The site on this Variovorax SMI1/KNR4 family protein posed a problem of mixed chemistry. Its helices displayed alanines and leucine near a tryptophan on a strand, interspersed with hydroxyl groups, charged side chains and loop backbone. A binder had to cover the nonpolar surface without burying polar groups that lacked a partner.

Target sequence: MLALRPVGQIVAELSTRRREPAAISVTAREALAASLPAGFLSLVDEIGGQEIAGDFMLLNLAQLLRETADRDHPLIALGTQWWVFGTSGTGDAWLLGPTEHGDQVAFLDHDQGTDALSIEMFLDFNQWLQLADLMAQVEHVEQCASGLANVEKITREMNRLSEGLSQRYPYSLDA

Starting minibinder, 63 residues: GPDFDQYIPRITDPEDKRLFRDVIRFINRTGDPELYNEAVDVAYVAIITGDFELVRQFLERVN

The two are predicted to dock like this:
């Protein structure tokens, strides 16, 4: 049954799964702490480096550094301080902004080049985990059930998580 | 290792560019895995933030 789950339950399950752990140096981690919430960094230490769902790869901190540096995009470069914390199977990016933006998640389509506009998702990182977990549940159920019935439930649960989220979500729910 | 040379054109400040080239040189020549990993990490932070102070401090420490 599709349901939004508490973050603590999601984290407990993800912490037992196989993942690609990678620490970064203390010096670099301290620099990240100036831009990223301590809660986010702690969760990535615990559960980063794994695919939660097909479009929700949660990066470890070493991957975060590399993926953020690799994107020469005006939103990310030149000290705007948006960090790539996740990716999709097609190479799109999930971004987390600095404290001024709060724990606000944005999405960047890799196919749009340097002129691409990000989509503000109006989610913090914890809510992004809940979205990722919802989509992991959808993937599991779709192996066993009709996709059409799930679309109405998915839409409802997304919009409970964040008003209008189903309209902002970048991928098709009925494909 | 990572291809840090690709990031050099993004750096506009001549002193920052010099620091970045020096840390790349250190990365390519060091045999110490812990120093290698720290050098890689601070190089990425510098490119992402535009603040090369960690690179400067690292290079001063390993001289």
């Amino acid at each position: 049954m599709l349901a939004l789950r508490p973050v603590g339950q999601i984290v407990a399950e993800l912490s037992t799964r196989r993942r690609e752990p990678a620490a970064i140096s203390v010096t670099a981690r301290e620099a990240l702490a100036a831009s990223l919430p301590a809660g986010f960094l702690s969760l990535v230490d615990e559960i980063g480096g794994q695919e939660i769902a097909g479009d929700f790869m949660l990066l470890n901190l070493a991957q975060l550094l590399r993926e953020t540096a690799d994107r020469d995009h005006p939103l990310i470069a030149l000290g705007t301080q948006w960090w790539v914390f996740g990716t999709s199977g097609t190479g799109d990016a999930w971004l987390l902004g600095p404290t001024e933006h709060g724990d606000q998640v944005a999405f960047l389509d890799h196919d749009q080049g340097t002129d691409a506009l990000s989509i503000e998702m109006f989610l913090d990182f914890n809510q992004w985990l809940q979205l990722a977990d919802l989509m992991a549940q959808v993937e599991h159920v779709e192996q066993c059930a009709s996709g059409l019935a799930n679309v109405e439930k998915i839409t409802r649960e997304m919009n409970r998580l964040s008003e209008g989220l189903s309209q902002r979500y970048p991928y098709s729910l009925d494909a | 290792g990572p291809d840090f040379d690709q990031y050099i054109p993004r750096i506009t400040d001549p002193e920052d560019k010099r620091l970045f080239r020096d840390v790349i040189r250190f990365i390519n020549r060091t045999g110490d895995p812990e120093l290698y990993n720290e050098a890689v990490d601070v190089a990425y932070v510098a490119i992402i933030t535009g603040d090369f102070e960690l690179v400067r401090q690292f290079l001063e420490r390993v001289n």

All structures and binding effects described here came from computation, not experiment.

In the starting model, the binder's third helix laid E38, D41, Y44, V45 and I48 along the site. Y7 and R10 reached in from helix 1, and L54 from helix 4. Each design made one replacement in the best binder so far, called the reference, and was compared with it.

## Design 1: I48→W

Binder I48 rested against target L65, T68, A69 and W83. Tryptophan in its place was predicted to diminish binding sharply. No reliable binding mode emerged, perhaps because the indole was too large for the space between helix and strand.

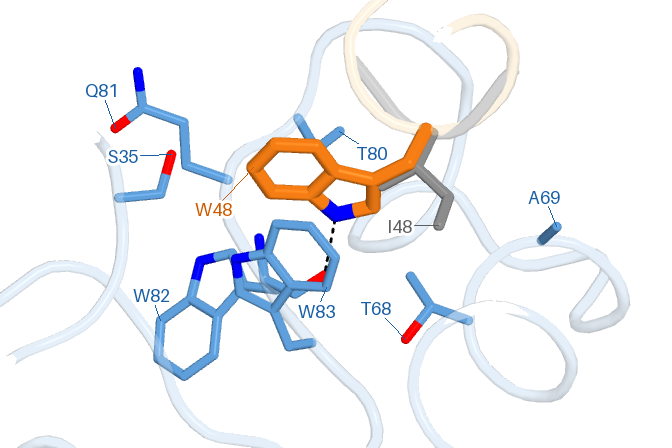
I48→W, with the old side chain in gray, the new one in orange, and target residues, including T68, A69, Q81 and W83, in blue. These views use one predicted model apiece and draw its polar contacts as dashes; some don't hold up in repeat predictions, and the text doesn't count them.

## Design 2: N37→Q

On binder helix 3, N37 had no consistent contact with the target. The glutamine design outperformed the start in silico and became the reference. Q37 grazed target A23 and S25, and its neighbor E38 gained packing against target T27. The extra methylene probably brought the amide within reach of the loop.

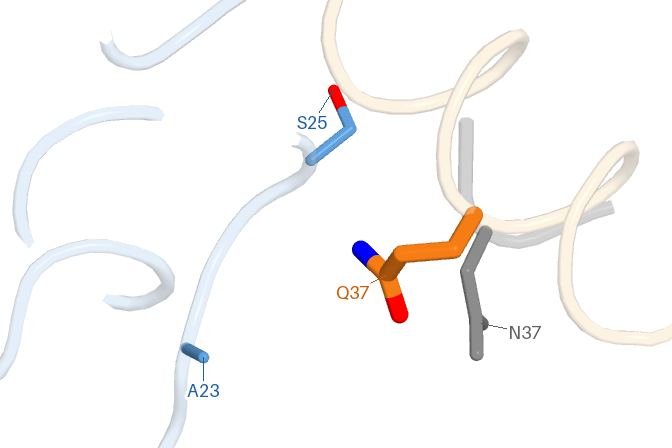
N37→Q beside target A23 and S25.

## Design 3: D41→W

Binder D41 lay against target I24, S25, A28 and L65, hydrogen-bonding to both the backbone and the hydroxyl of S25. With tryptophan there, the design underperformed badly in silico. It could not be placed with confidence, plausibly because a bulky ring had displaced a compact hydrogen-bond acceptor.

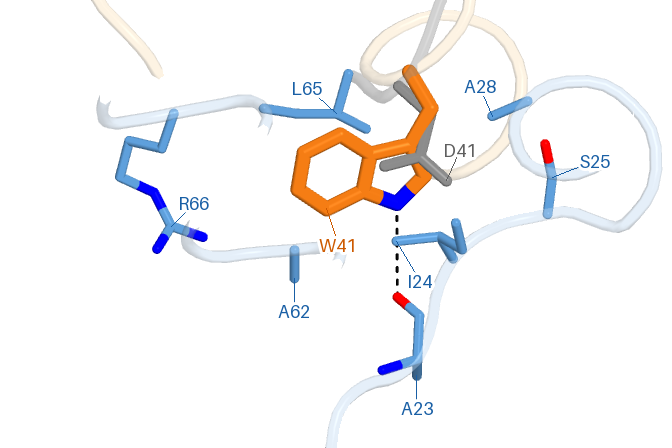
D41→W among target I24, S25, A28, L65 and R66.

## Design 4: D41→A

Alanine cut the same aspartate back to a methyl group, removing the carboxylate that held target S25. Predicted binding was greatly diminished. A41 only brushed target A28 and L65, which suggested that avoiding bulk was not enough and that the aspartate's own interactions mattered.

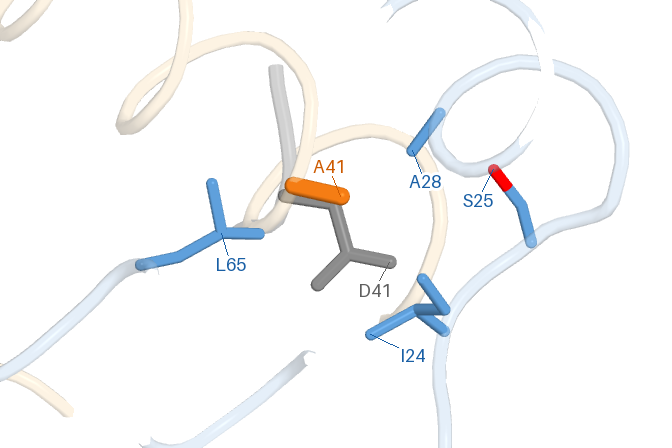
D41→A with target I24, S25, A28 and L65.

## Design 5: Q6→R

Q6, on binder helix 1, made glancing contact with target D70. Replacing it with arginine left predicted binding essentially unchanged, and the reference kept glutamine. R6 did form a salt bridge with D70, but an ion pair at the rim may barely repay the cost of shedding water and ordering a long side chain.

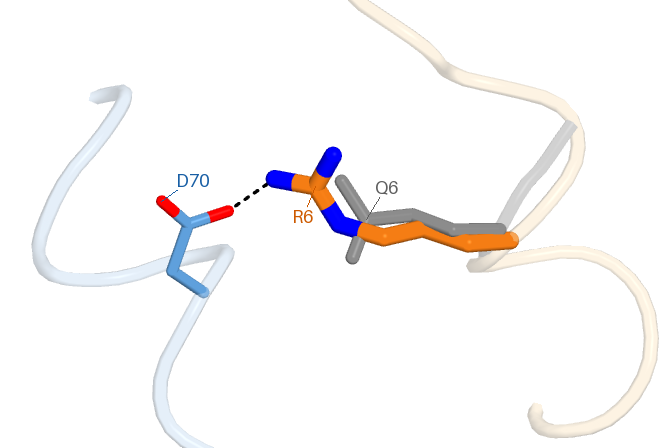
Q6→R next to target D70.

## Design 6: L54→Q

Glutamine replaced the helix 4 leucine that leaned on target T27. This design underperformed the reference in silico. Q54 still touched T27 and added a hydrogen bond to its backbone, while binder V45 reached target A31. However, binder E38 and I47 lost their packing on target T27 and A69, respectively. The new bond apparently did not make up for the altered fit or for partly burying an amide.

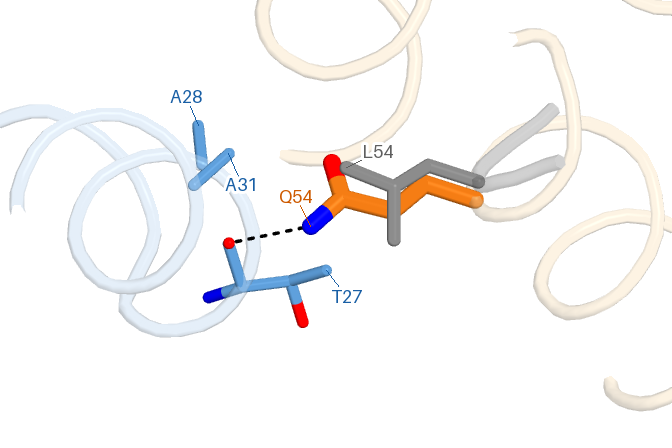
L54→Q near target T27, A28 and A31.

## Design 7: Y44→M

The ring of binder Y44 spanned L65, R66 and A69 on a target helix. Exchanging it for methionine was predicted to diminish binding. M44 touched the same residues, so the contacts alone did not explain the drop. A broad, rigid ring may cover this surface better than a flexible chain.

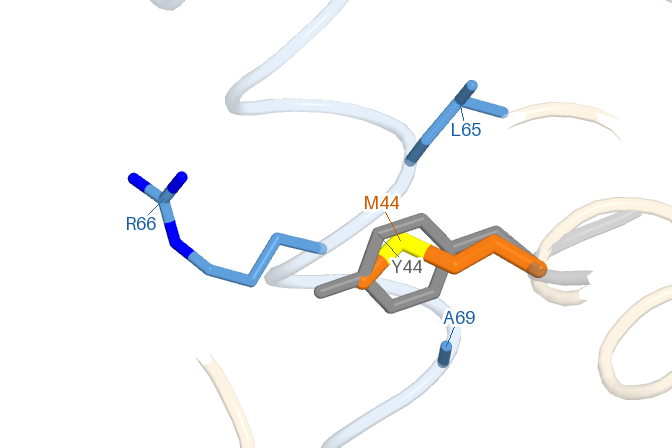
Y44→M against target L65, R66 and A69.

## Design 8: D41→I

Isoleucine put a branched hydrocarbon where binder D41 had bonded to target S25. In silico, the design underperformed. I41 settled against target A28 and L32 without those bonds, and target T27 lost both its hydrogen bond to binder E38 and its contact with binder L54. Nonpolar packing seemed to compensate only in part for the polar anchor.

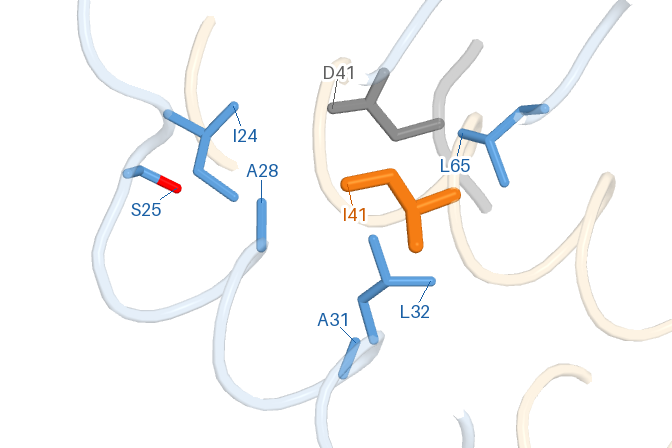
D41→I with target S25, A28, L32 and L65.

## Design 9: I48→M

Methionine offered an unbranched chain of similar volume where binder I48 met target L65, T68, A69 and W83. The replacement was predicted to diminish binding severely. The model gave no dependable arrangement from which to read a cause, though shape and rigidity may have counted for more than hydrophobicity.

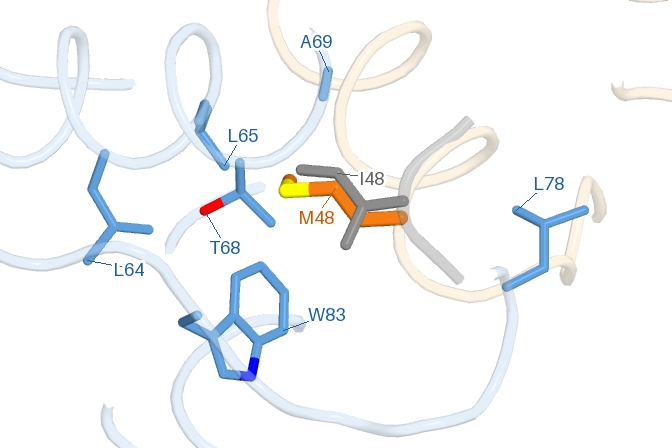
I48→M surrounded by target L65, T68, A69 and W83.

## Design 10: D41→F

Phenylalanine took the place of binder D41, between the target's I24–S25 loop and its helical A28 and L65. The design underperformed by a wide margin in silico, and its position on the target was uncertain. A phenyl ring could not reproduce the bonds to S25 and probably crowded the junction too.

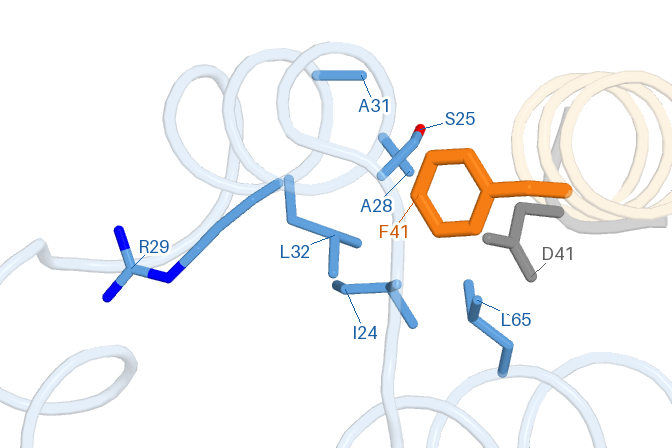
D41→F amid target I24, S25, A28, L32 and L65.

## Design 11: I48→V

Valine kept the branching of binder I48 but shortened the chain that reached target L65, T68, A69 and W83. Binding was diminished in the prediction. V48 retained all but L65, while binder D41 also lost L65 and binder E38 stopped packing on target T27. Removing a carbon with nothing in exchange likely loosened the seating of helix 3.

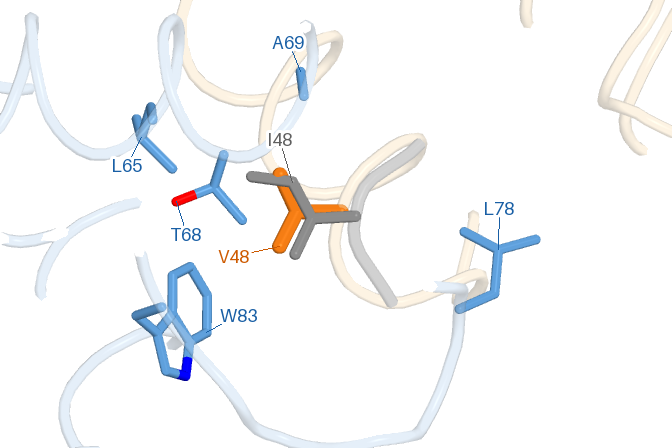
I48→V with target L65, T68, A69 and W83.

## Design 12: D41→R

Arginine reversed the charge of binder D41, the partner of target S25, and lengthened it considerably. In silico this design fell far below the reference, with no convincing complex. Guanidinium donates hydrogen bonds where carboxylate accepts them, so both its chemistry and its length were probably mismatched to the loop.

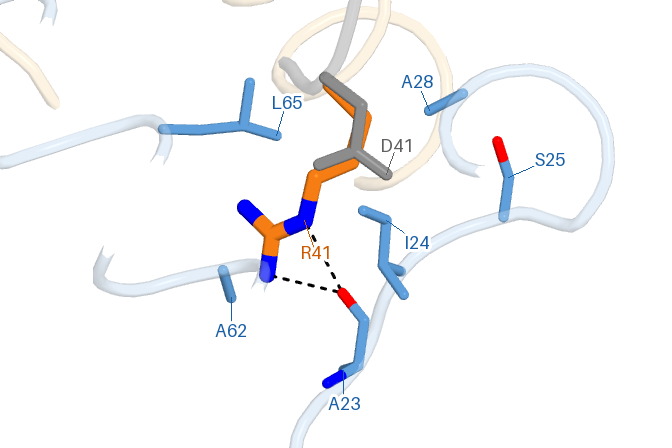
D41→R beside target I24, S25, A28 and L65.

## Design 13: Y44→R

Binder Y44, lying across target L65, R66 and A69, was changed to arginine. The replacement was predicted to diminish binding greatly. R44 kept those neighbors and formed a salt bridge with target D70, but binder Y7 lost its hydrogen bond to D70 and its packing on A69, and binder R10 released the A69 backbone.

Other contacts appeared: Y7 bonded to that backbone instead, binder V45 met target A31, and binder I48 made a main-chain hydrogen bond with target G79. The arginine may have competed for D70 and pulled the interface into a poorer arrangement.

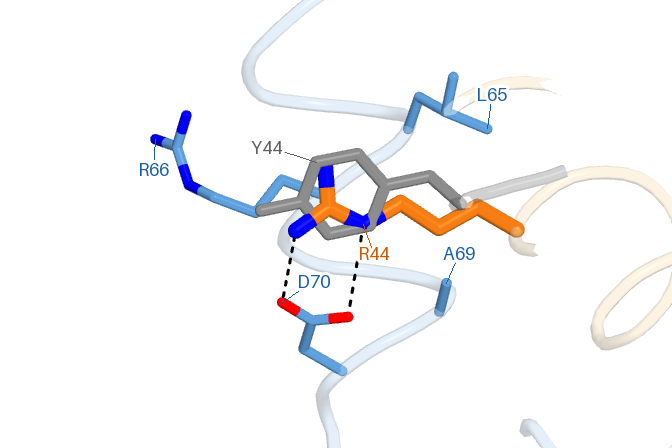
Y44→R with target L65, R66, A69 and D70.

## Design 14: Y7→V

From binder helix 1, Y7 covered target A69 and hydrogen-bonded to D70. The valine design heavily underperformed in silico. V7 made no lasting contact, and binder R10 lost its hold on target A69 and D72. Binder V45, I47 and I48 picked up target A31, L78 and G79, respectively, suggesting that the binder shifted once the tyrosine no longer secured helix 1.

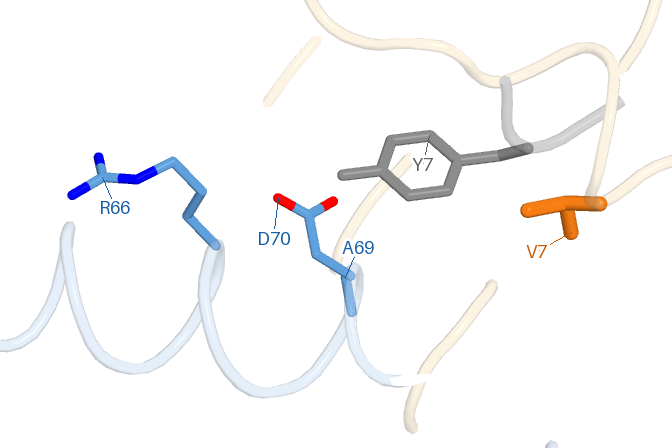
Y7→V near target R66, A69 and D70.

## Design 15: I48→S

Small, polar serine replaced binder I48 against target L65, T68, A69 and W83. The design performed on a par with the reference in silico, and isoleucine stayed. S48 still touched T68 and W83, hydrogen-bonded to the A69 backbone, and used its own backbone to bond with target Q81. These polar interactions plausibly offset the lost packing, a trade that valine had not made.

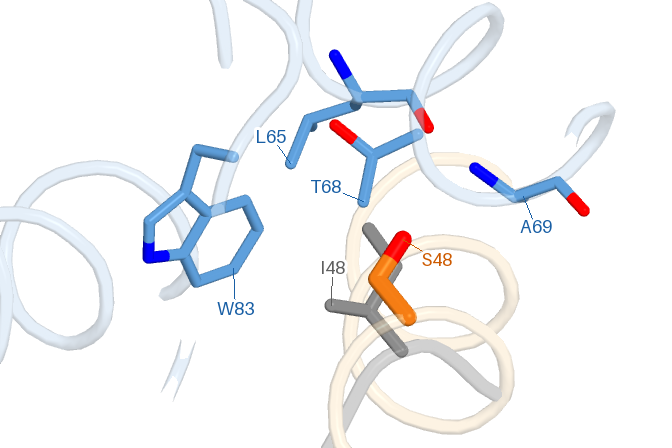
I48→S among target L65, T68, A69 and W83.

## Design 16: Y44→E

Glutamate brought a negative charge to where binder Y44 had covered target L65, R66 and A69. Predicted binding diminished steeply, and no well-defined complex remained. Although R66 offered a possible partner, the carboxylate was probably ill suited to a partly nonpolar surface so close to target D70.

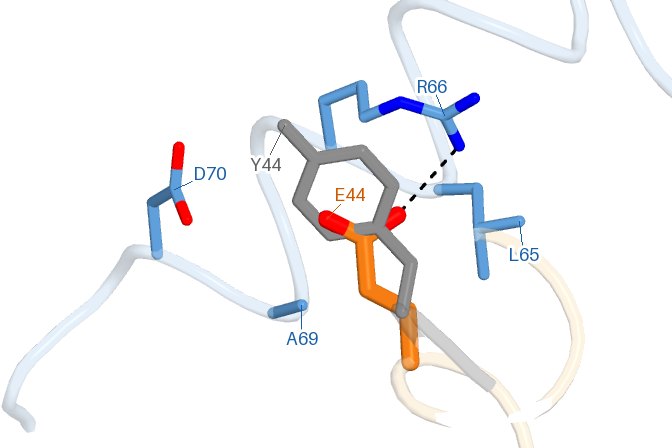
Y44→E alongside target L65, R66, A69 and D70.

## Design 17: R25→A

Alanine replaced binder R25, a helix 2 residue with no persistent target contact. This was predicted to boost binding, and the design became the reference, carrying Q37 with it. Binder A25 did not engage the target either. Elsewhere, binder V45 gained target A31, while binder E38 lost its packing on target T27. These shifts did not clearly explain the gain, which may have arisen indirectly from alanine's helix preference or the change in charge.

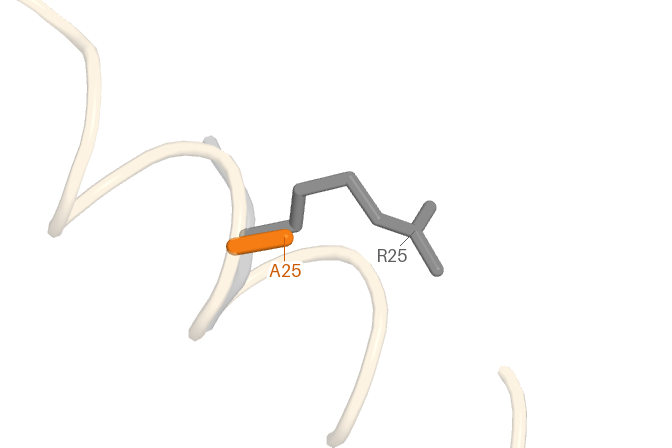
R25→A on the binder, with no target residue near enough to be drawn.

## Design 18: Q6→H

Histidine was substituted for binder Q6, which skimmed target D70. Predicted binding hardly moved, so the replacement was not carried forward. H6 touched D70 just as lightly, and binder V45 lost contact with target A31. As with arginine, this peripheral position seemed to contribute little.

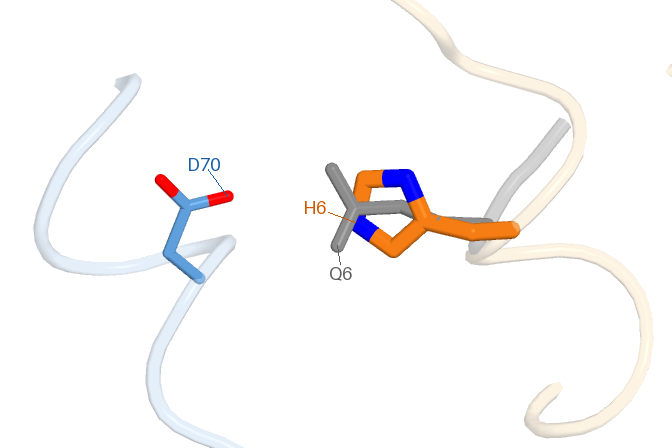
Q6→H beside target D70.

## Design 19: V45→L

Binder V45 sat on target A28 and A31. With leucine there, the design outperformed the reference in silico and succeeded it. L45 kept both alanines and extended to target L65 and W83. Binder Q37 and E38 gained packing on target I24 and T27, respectively, while binder D41 and V42 lost packing on target S25 and T27. The longer chain probably filled nonpolar space that valine had left open.

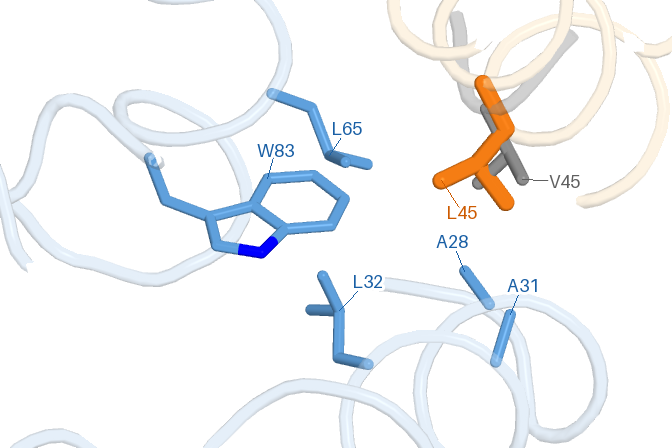
V45→L with target A28, A31, L32, L65 and W83.

## What this target wants from a binder

The best design of the series carried R25→A/N37→Q/V45→L. It far outperformed the start in silico, and its interface was modelled with confidence.

Final sequence: GPDFDQYIPRITDPEDKRLFRDVIAFINRTGDPELYQEAVDVAYLAIITGDFELVRQFLERVN

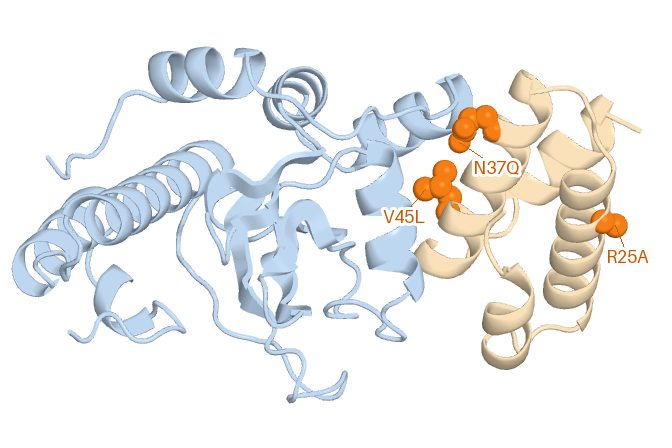
The whole final complex, with the target in pale blue, the binder in pale orange and the side chains that differ from the start as orange spheres.

The predictions favored a central binder helix with a polar grip on the target's loop and close nonpolar packing beyond it. Aspartate at 41, bonded to target S25, ranked above every alternative tried. Beside it, Q37 bonded to the backbone of target A23 in the final model, and E38 to target T27. Position 44 preferred tyrosine across target L65, R66 and A69, and position 45 preferred leucine, long enough to link target A28 and A31 with L65 and W83. Position 48 accepted either closely fitting isoleucine or hydrogen-bonding serine.

On the binder's flanks, the models favored tyrosine at 7 to reach target D70, leucine at 54 against target T27, and alanine over arginine at 25, away from the interface. They disfavored removing the carboxylate at 41, placing methionine or either charge at 44, and using tryptophan, methionine or valine at 48. An added salt bridge or hydrogen bond did not by itself boost predicted binding, particularly when existing contacts were lost with it.